The target was a DUF2521 family protein from Ammoniphilus.

Target sequence: MEDNIVSFEKLAVDRHEALQKKALYGIDSQELNKYYEAVVKDTIEHFSFLQKYLAEEFLGDTVIDCFTMGIKASKLRLDGKSVEDIEYVYSHDLQESLAQLSQRHQLYQFLRELDVYSLSMMAEDLGGKWFRKGILYGEKQRKMRLM

Starting nanobody (VHH), numbered sequentially: QVQLVESGGGLVQPGGSLRLSCAASGSNFSDNDMGWYRQAPGKQRELVAHISSGGSTDYADSVKGRFTISRDNAKNTVYLQMNSLKPEDTAVYYCNEWLIVYSSGGGKFPIPSPSWGQGTQVTVSS

Here is the predicted structure of the unmutated complex.
């Protein structure tokens, strides 16, 4: 019983890591850098060195997690769901993911509350955009496999 | 569903003052954090002032000492008193509430309500 439970947990971890590796190859670094320069840089300009580092790690994990979730959600495209329908279905999962990342990165411990709120605007916008890009990338990958 | 109506904007000379109002309906206003945001042409919307449900306030460095956020929970209204206005304060001003999302693991994260008002234009020009 416990060996089977551990085996299932290990299998779930291995699959998650495989999806994250696929996400890293699918994320266009040029697009991400463009977003950083246009939106993030000025918003966090007043952060201390440590706060910038932590904010950038939080946002980076947001991109990876949301893009990866988009790849997973792209299966619904093959079932005929629109991107907008998929975004609606996943809205709770996206919001919960951001809350989990906030705890993991201890945002409230390192940032004043107003800065957490400013960061959350970027995270929601960035996460939504890369979730959508993940859906489109995952759909393309799945169609290539069917060919 | 929350509905937000901003008002009180206008044209004012540098050094002048304006008081913005934001009436909220369809929400549990007294339990929510509220914020004022602004968006200049070609720029991203930025948070300029925050007030918690308990009345604690904070400000972006660019407006600290000049702007004061306040709330009247009996009227479901948040205000922004803007003094010593500068041309760089020219923008459309929006208010919004924050929704706090909790994870199963005890994490929390503020997310701005998706329902935005029309905003109110503030123009600081001679």
């Amino acid at each position: 019983m416990e060996d089977n439970i551990v085996s299932f947990e290990k299998l779930a971890v291995d699959r998650h890591e495989a999806l994250q590796k696929k996400a890293l190859y699918g994320i266009d670094s040029q697009e991400l850098n463009k977003y950083y320069e246009a939106v993030v840089k000025d918003t966090i300009e007043h952060f201390s060195f440590l706060q910038k580092y932590l904010a950038e790690e939080f946002l980076g994990d947001t991109v990876i997690d949301c893009f990866t979730m988009g790849i997973k959600a792209s299966k619904l495209r093959l079932d005929g769901k629109s991107v907008e329908d998929i975004e609606y279905v996943y809205s709770h999962d996206l919001q919960e993911s951001l809350a989990q990342l906030s705890q993991r990165h201890q945002l409230y411990q390192f940032l004043r509350e107003l800065d957490v709120y400013s960061l959350s605007m970027m995270a929601e916008d960035l996460g939504g955009k890369w979730f959508r890009k993940g859906i489109l990338y995952g759909e393309k990958q799945r169609k290539m496999r069917l060919m | 569903q929350v509905q937000l109506v901003e008002s009180g904007g206008g044209l004012v000379q540098p050094g002048g003052s304006l008081r913005l109002s934001c009436a909220a309906s369809g929400s549990n206003f007294s339990d929510n954090d509220m914020g004022w945001y602004r968006q200049a042409p070609g720029k991203q919307r930025e948070l300029v002032a925050h007030i918690s449900s308990g009345g604690s306030t904070d400000y972006a460095d660019s407006v600290k000492g000049r702007f004061t956020i306040s709330r009247d929970n009996a009227k479901n209204t948040v205000y922004l008193q803007m003094n010593s206005l500068k041309p760089e304060d020219t923008a459309v001003y929006y208010c919004n509430e924050w929704l706090i999302v909790y994870s199963s693991g005890g994490g929390k994260f503020p997310i701005p309500s998706p329902s935005w008002g029309q905003g109110t234009q503030v123009t600081v020009s001679s």

All structures and outcomes described here are computational predictions, not experimental measurements.

The first trial, V101G in CDR3, ranked far worse than the starting design, which remained the parent. The valine had packed against target Q95, and without it no reliable pose was obtained. Glycine may have both removed that support and loosened the loop.

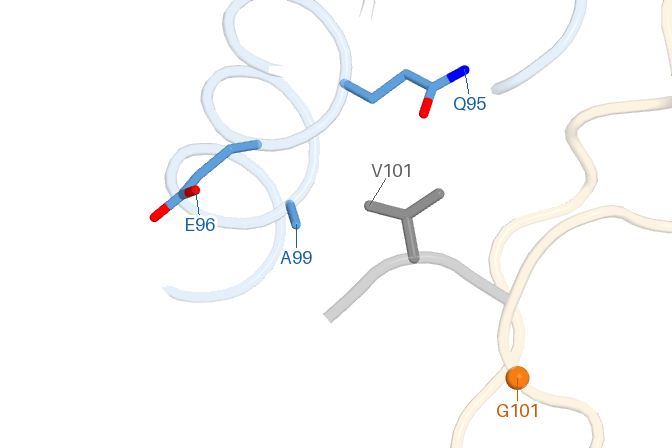
V101G superimposed on the parent's pose near target Q95, E96 and A99, with the old side chain gray, the new one orange and target residues blue. The close-ups each come from a single predicted structure, whose polar contacts are dashed; the text follows the consensus of the predictions, so the two can differ.

G105D, also in CDR3, was predicted to be helpful and became the parent. Aspartate packed on target Q100, while the backbone hydrogen bonds from binder positions 105 and 107 to target Q103 were lost, as was the salt bridge from binder D58 to target R112. The new packing or a less flexible loop may have outweighed these losses.

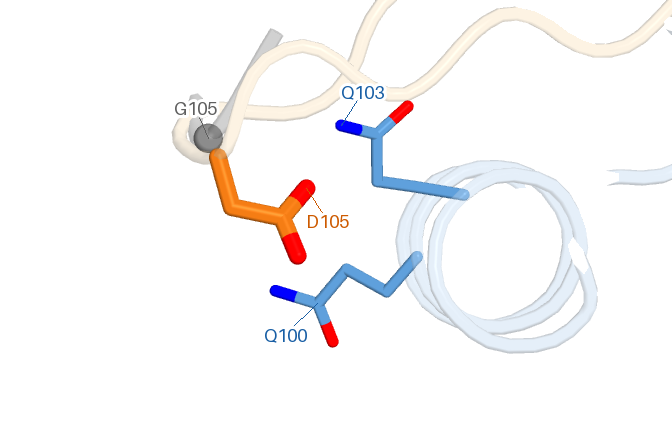
G105D with target Q100 and Q103.

The CDR3 pair V101L/S104R came out far behind in the prediction. Leucine still packed on target Q95. Arginine kept the backbone hydrogen bond to target E96 but lost serine's side-chain bond and formed no salt bridge. This trial could not separate the two substitutions.

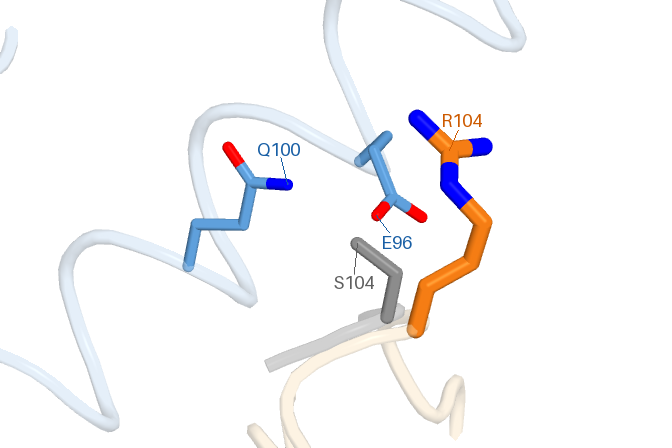
S104R with target E96 and Q100.

D105Y ranked worse. Tyrosine packed on target Q100 as aspartate had, but binder F109 lost contact with target F58, S102 and L107, suggesting that the bulky ring shifted the loop.

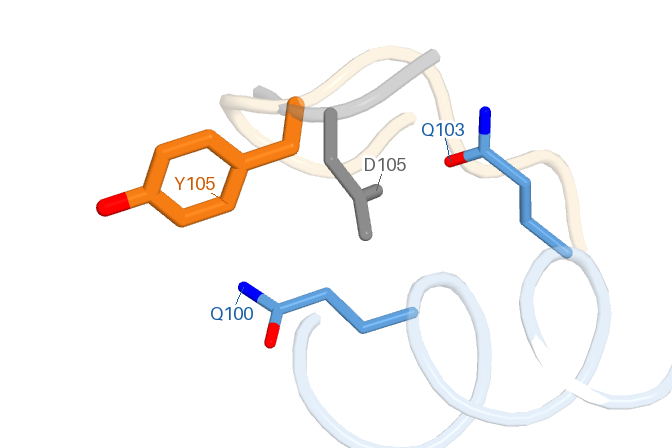
D105Y with target Q100 and Q103.

P110F in CDR3 was predicted to be very damaging and gave no dependable pose. Proline had rested against target V116 and Y117, with its backbone hydrogen-bonded to target S120. Its compact, rigid ring probably shaped the loop in a way phenylalanine could not.

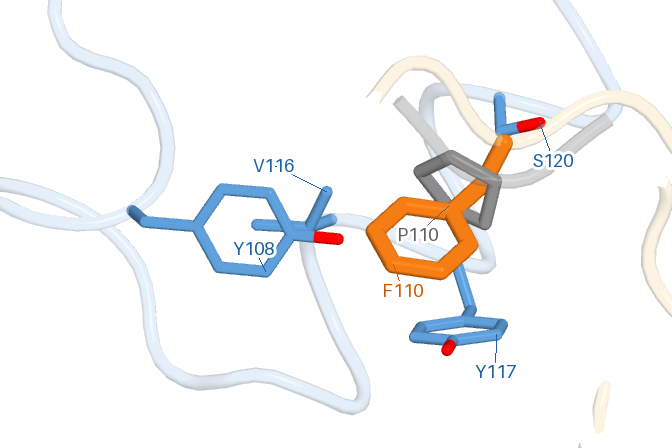
P110F superimposed on the parent's pose, with target Y108, V116, Y117 and S120.

The neighboring substitution F109I came out ahead in the prediction and was carried forward. Phenylalanine had occupied a largely hydrophobic pocket between target helices. Isoleucine retained target L98, A99, S102 and S120 but no longer engaged F58, L107 or A123, and binder P110 exchanged its hydrogen bond to target S120 for packing. The reduced contacts did not explain the gain.

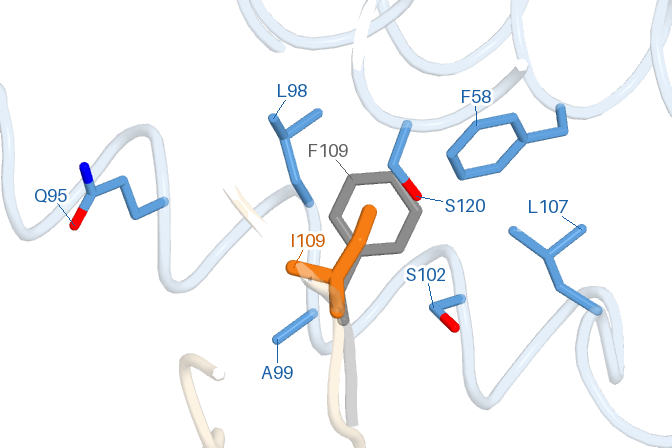
F109I with target F58, Q95, L98, A99, S102, L107 and S120.

In the next trial, W98F/I109R ranked far worse. Phenylalanine preserved the CDR3 tryptophan's packing on target Y117. Arginine kept isoleucine's contacts and added hydrogen bonds to target Q95 and S120 and a salt bridge to E124, while binder K108 lost its packing on target Y108. Either the smaller ring or a charge in the pocket could have been responsible.

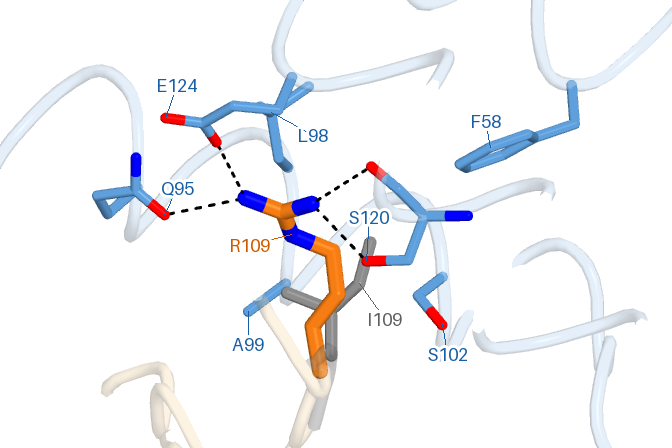
I109R with target F58, Q95, L98, A99, S102, S120 and E124.

G106H in CDR3 was predicted to be very harmful. Glycine had only grazed target Q103, yet the histidine variant could not be placed reliably. This part of the loop may have had little room for a large side chain.

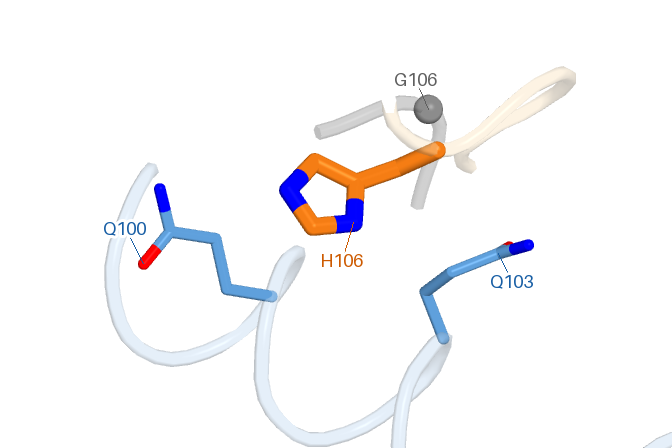
G106H with target Q100 and Q103.

I109R alone ranked worse. Arginine again bonded to target Q95, S120 and E124, but these polar contacts apparently did not repay the cost of putting a charge in a hydrophobic pocket. The larger drop with W98F/I109R suggested that W98F had added a penalty of its own.

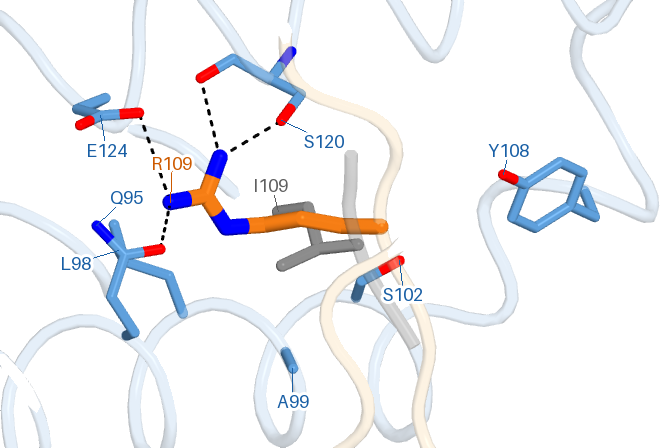
I109R with target Q95, L98, A99, S102, Y108, S120 and E124.

D33K in CDR1 came out behind in the prediction. Lysine replaced a like-charge approach to target E113 with a salt bridge, but it only packed on target Y117, to which aspartate had hydrogen-bonded. Binder S104 also lost its side-chain bond to target E96. These hydrogen bonds may have mattered more than the charge match.

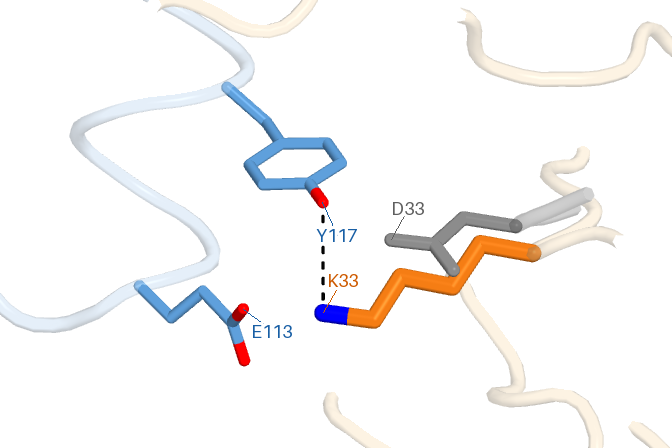
D33K with target E113 and Y117.

W98Q ranked far worse and left the pose uncertain. Tryptophan had packed on target Y117. Together with the W98F/I109R result, this suggested that the site favored a large aromatic surface.

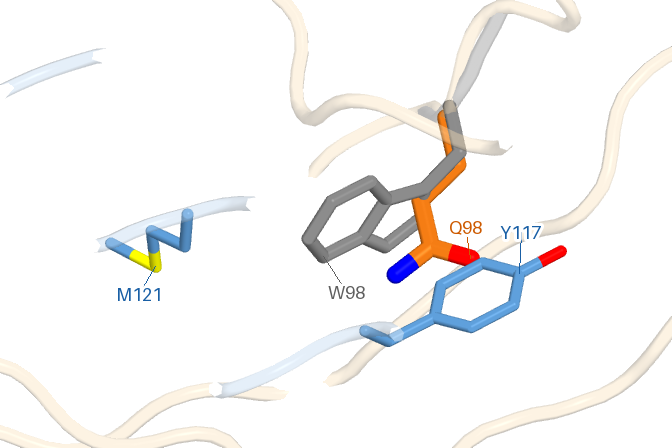
W98Q superimposed on the parent's pose, with target Y117 and M121.

S104R, now tested alone, was predicted to be harmful. Serine had hydrogen-bonded to target E96 through both backbone and side chain, whereas arginine hardly reached that residue. Despite its complementary charge, it was probably too long for this close approach.

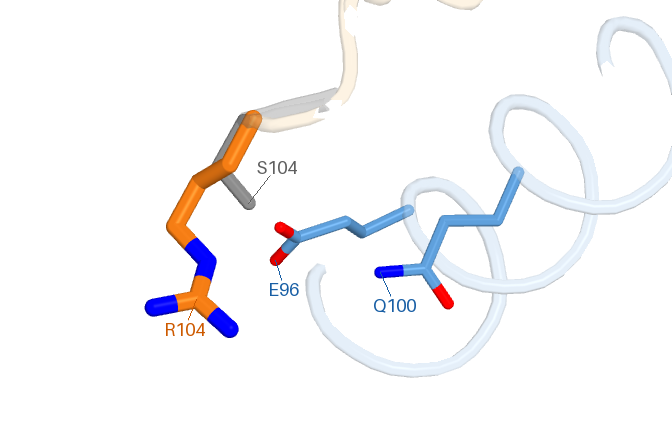
S104R with target E96 and Q100.

For D58K in CDR2, the prediction was far worse, with no well-defined pose. Aspartate had packed on target L114 and, in the starting design, had paired with target R112. Lysine may have been repelled by that arginine.

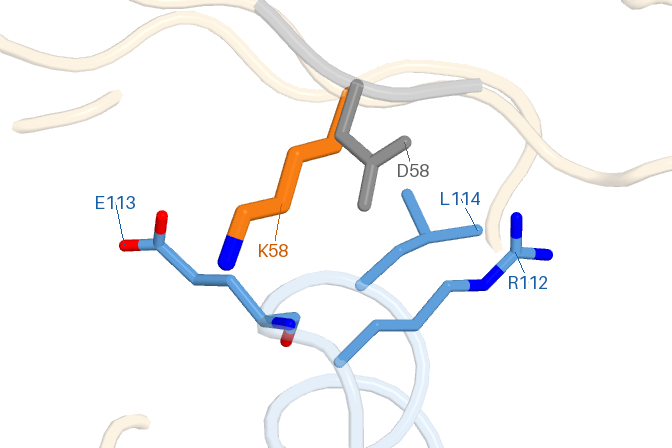
D58K superimposed on the parent's pose, with target R112, E113 and L114.

H50K, also in CDR2, was predicted to be advantageous and joined the parent. Histidine had packed only on target Y117. Lysine kept that contact, extended along target E113 and L114, and formed a salt bridge with E113, while framework Q44 gained a hydrogen bond to the backbone of target A38. Unlike D33K, this substitution paired with E113 without giving up the hydrogen bond to Y117, which may explain the difference.

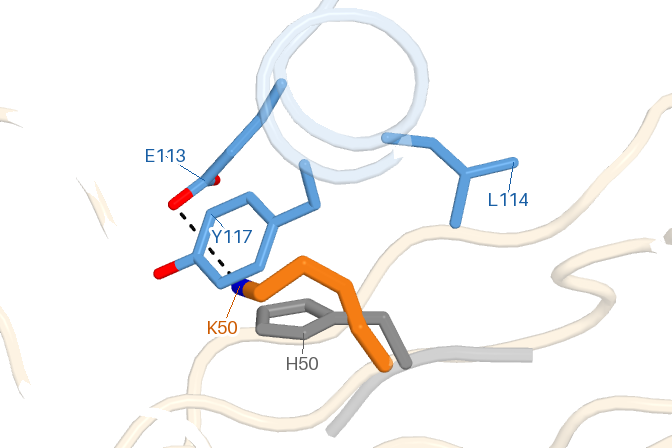
H50K with target E113, L114 and Y117.

The reversion D105G ranked worse. Backbone hydrogen bonds from binder positions 105 and 107 to target Q103 returned, but the packing on target Q100 disappeared. Aspartate was thus again preferred, perhaps because it steadied the loop without tyrosine's bulk.

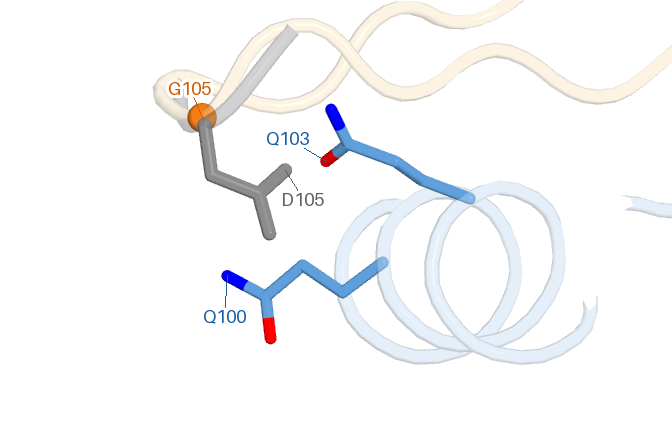
D105G with target Q100 and Q103.

S103L in CDR3 was predicted to be very damaging, and no credible pose emerged. Serine had lain against target A99 and Q100, where the helix surface probably left too little space for leucine.

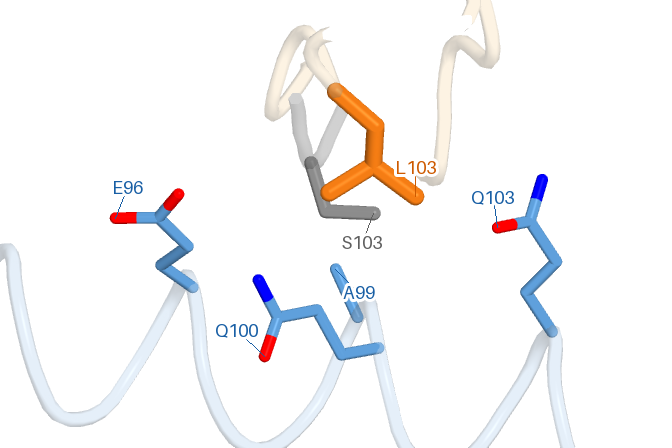
S103L superimposed on the parent's pose, with target E96, A99, Q100 and Q103.

G106A/I109F ranked better and became the parent. Alanine, like glycine, only brushed target Q103. The restored phenylalanine kept isoleucine's contacts, which by then included target F58, and added L107, V116 and A123. Binder W98 gained a hydrogen bond to target S120, and framework R45 packed on target M121, although binder S104 lost its bonds to target E96. Since isoleucine had earlier outranked phenylalanine, the gain may have depended on alanine or on the changed parent, but neither substitution was isolated here.

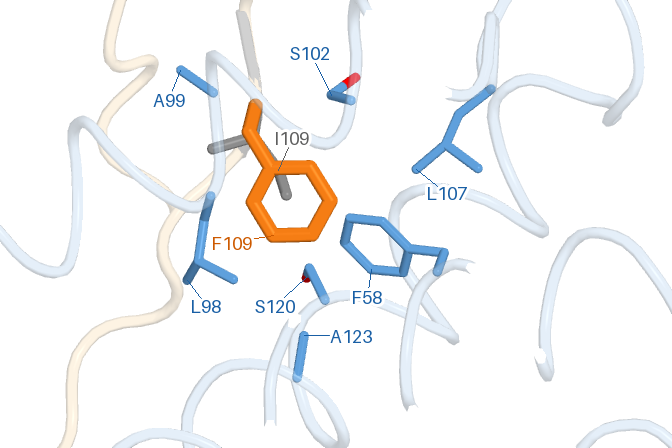
I109F with target F58, L98, A99, S102, L107, S120 and A123.

Y102W/G107E in CDR3 came out far behind in the prediction. Tyrosine had just touched target A99, and tryptophan made no consistent contact. Glutamate packed on target Y108, whereas glycine had skimmed target A99 and Q103. The hydrogen bonds from binder W98 to target S120 and from the binder K108 backbone to target S102 were lost, suggesting a displaced loop that could not be attributed to either substitution alone.

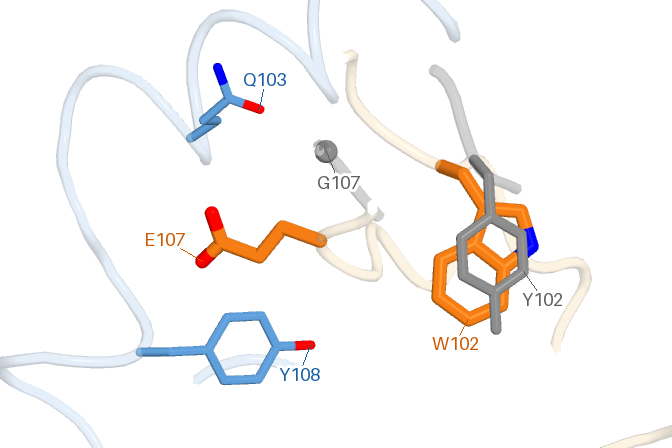
G107E and Y102W with target Q103 and Y108, the parent superimposed on the new pose.

The best design overall carried H50K/G105D/G106A, with F109 restored. It ranked far better than the starting design, and its interface was predicted with confidence.

Final sequence: QVQLVESGGGLVQPGGSLRLSCAASGSNFSDNDMGWYRQAPGKQRELVAKISSGGSTDYADSVKGRFTISRDNAKNTVYLQMNSLKPEDTAVYYCNEWLIVYSSDAGKFPIPSPSWGQGTQVTVSS

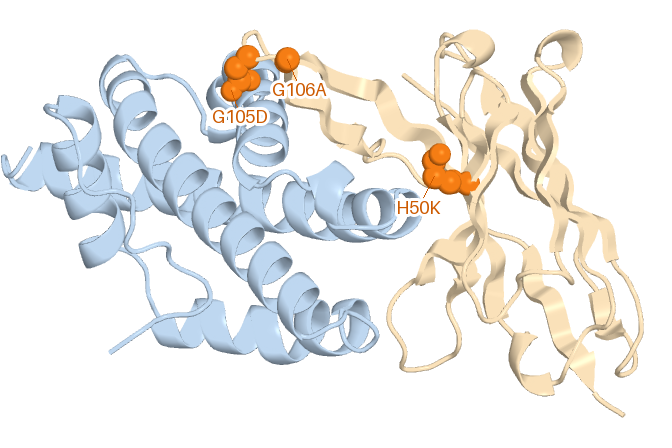
The final complex, with the target pale blue, the binder pale orange and side chains that differ from the start as orange spheres.

The predictions favored a binder whose CDR3 placed a hydrophobic side chain at position 109, phenylalanine or isoleucine depending on context, in the target pocket around F58, L98 and A99. Around this anchor, they favored keeping binder P110 and W98 against target Y117 and S120, and binder V101 against target Q95. The loop did best with small residues at positions 103, 104 and 106 and aspartate at 105. Outside CDR3, the preferred arrangement had binder K50 paired with target E113, binder D58 facing target R112 and binder D33 hydrogen-bonded to target Y117. The predictions argued against bulky residues at binder positions 103 to 106, arginine in the pocket, and charge reversal at positions 33 or 58. A new salt bridge was not by itself enough to improve a design.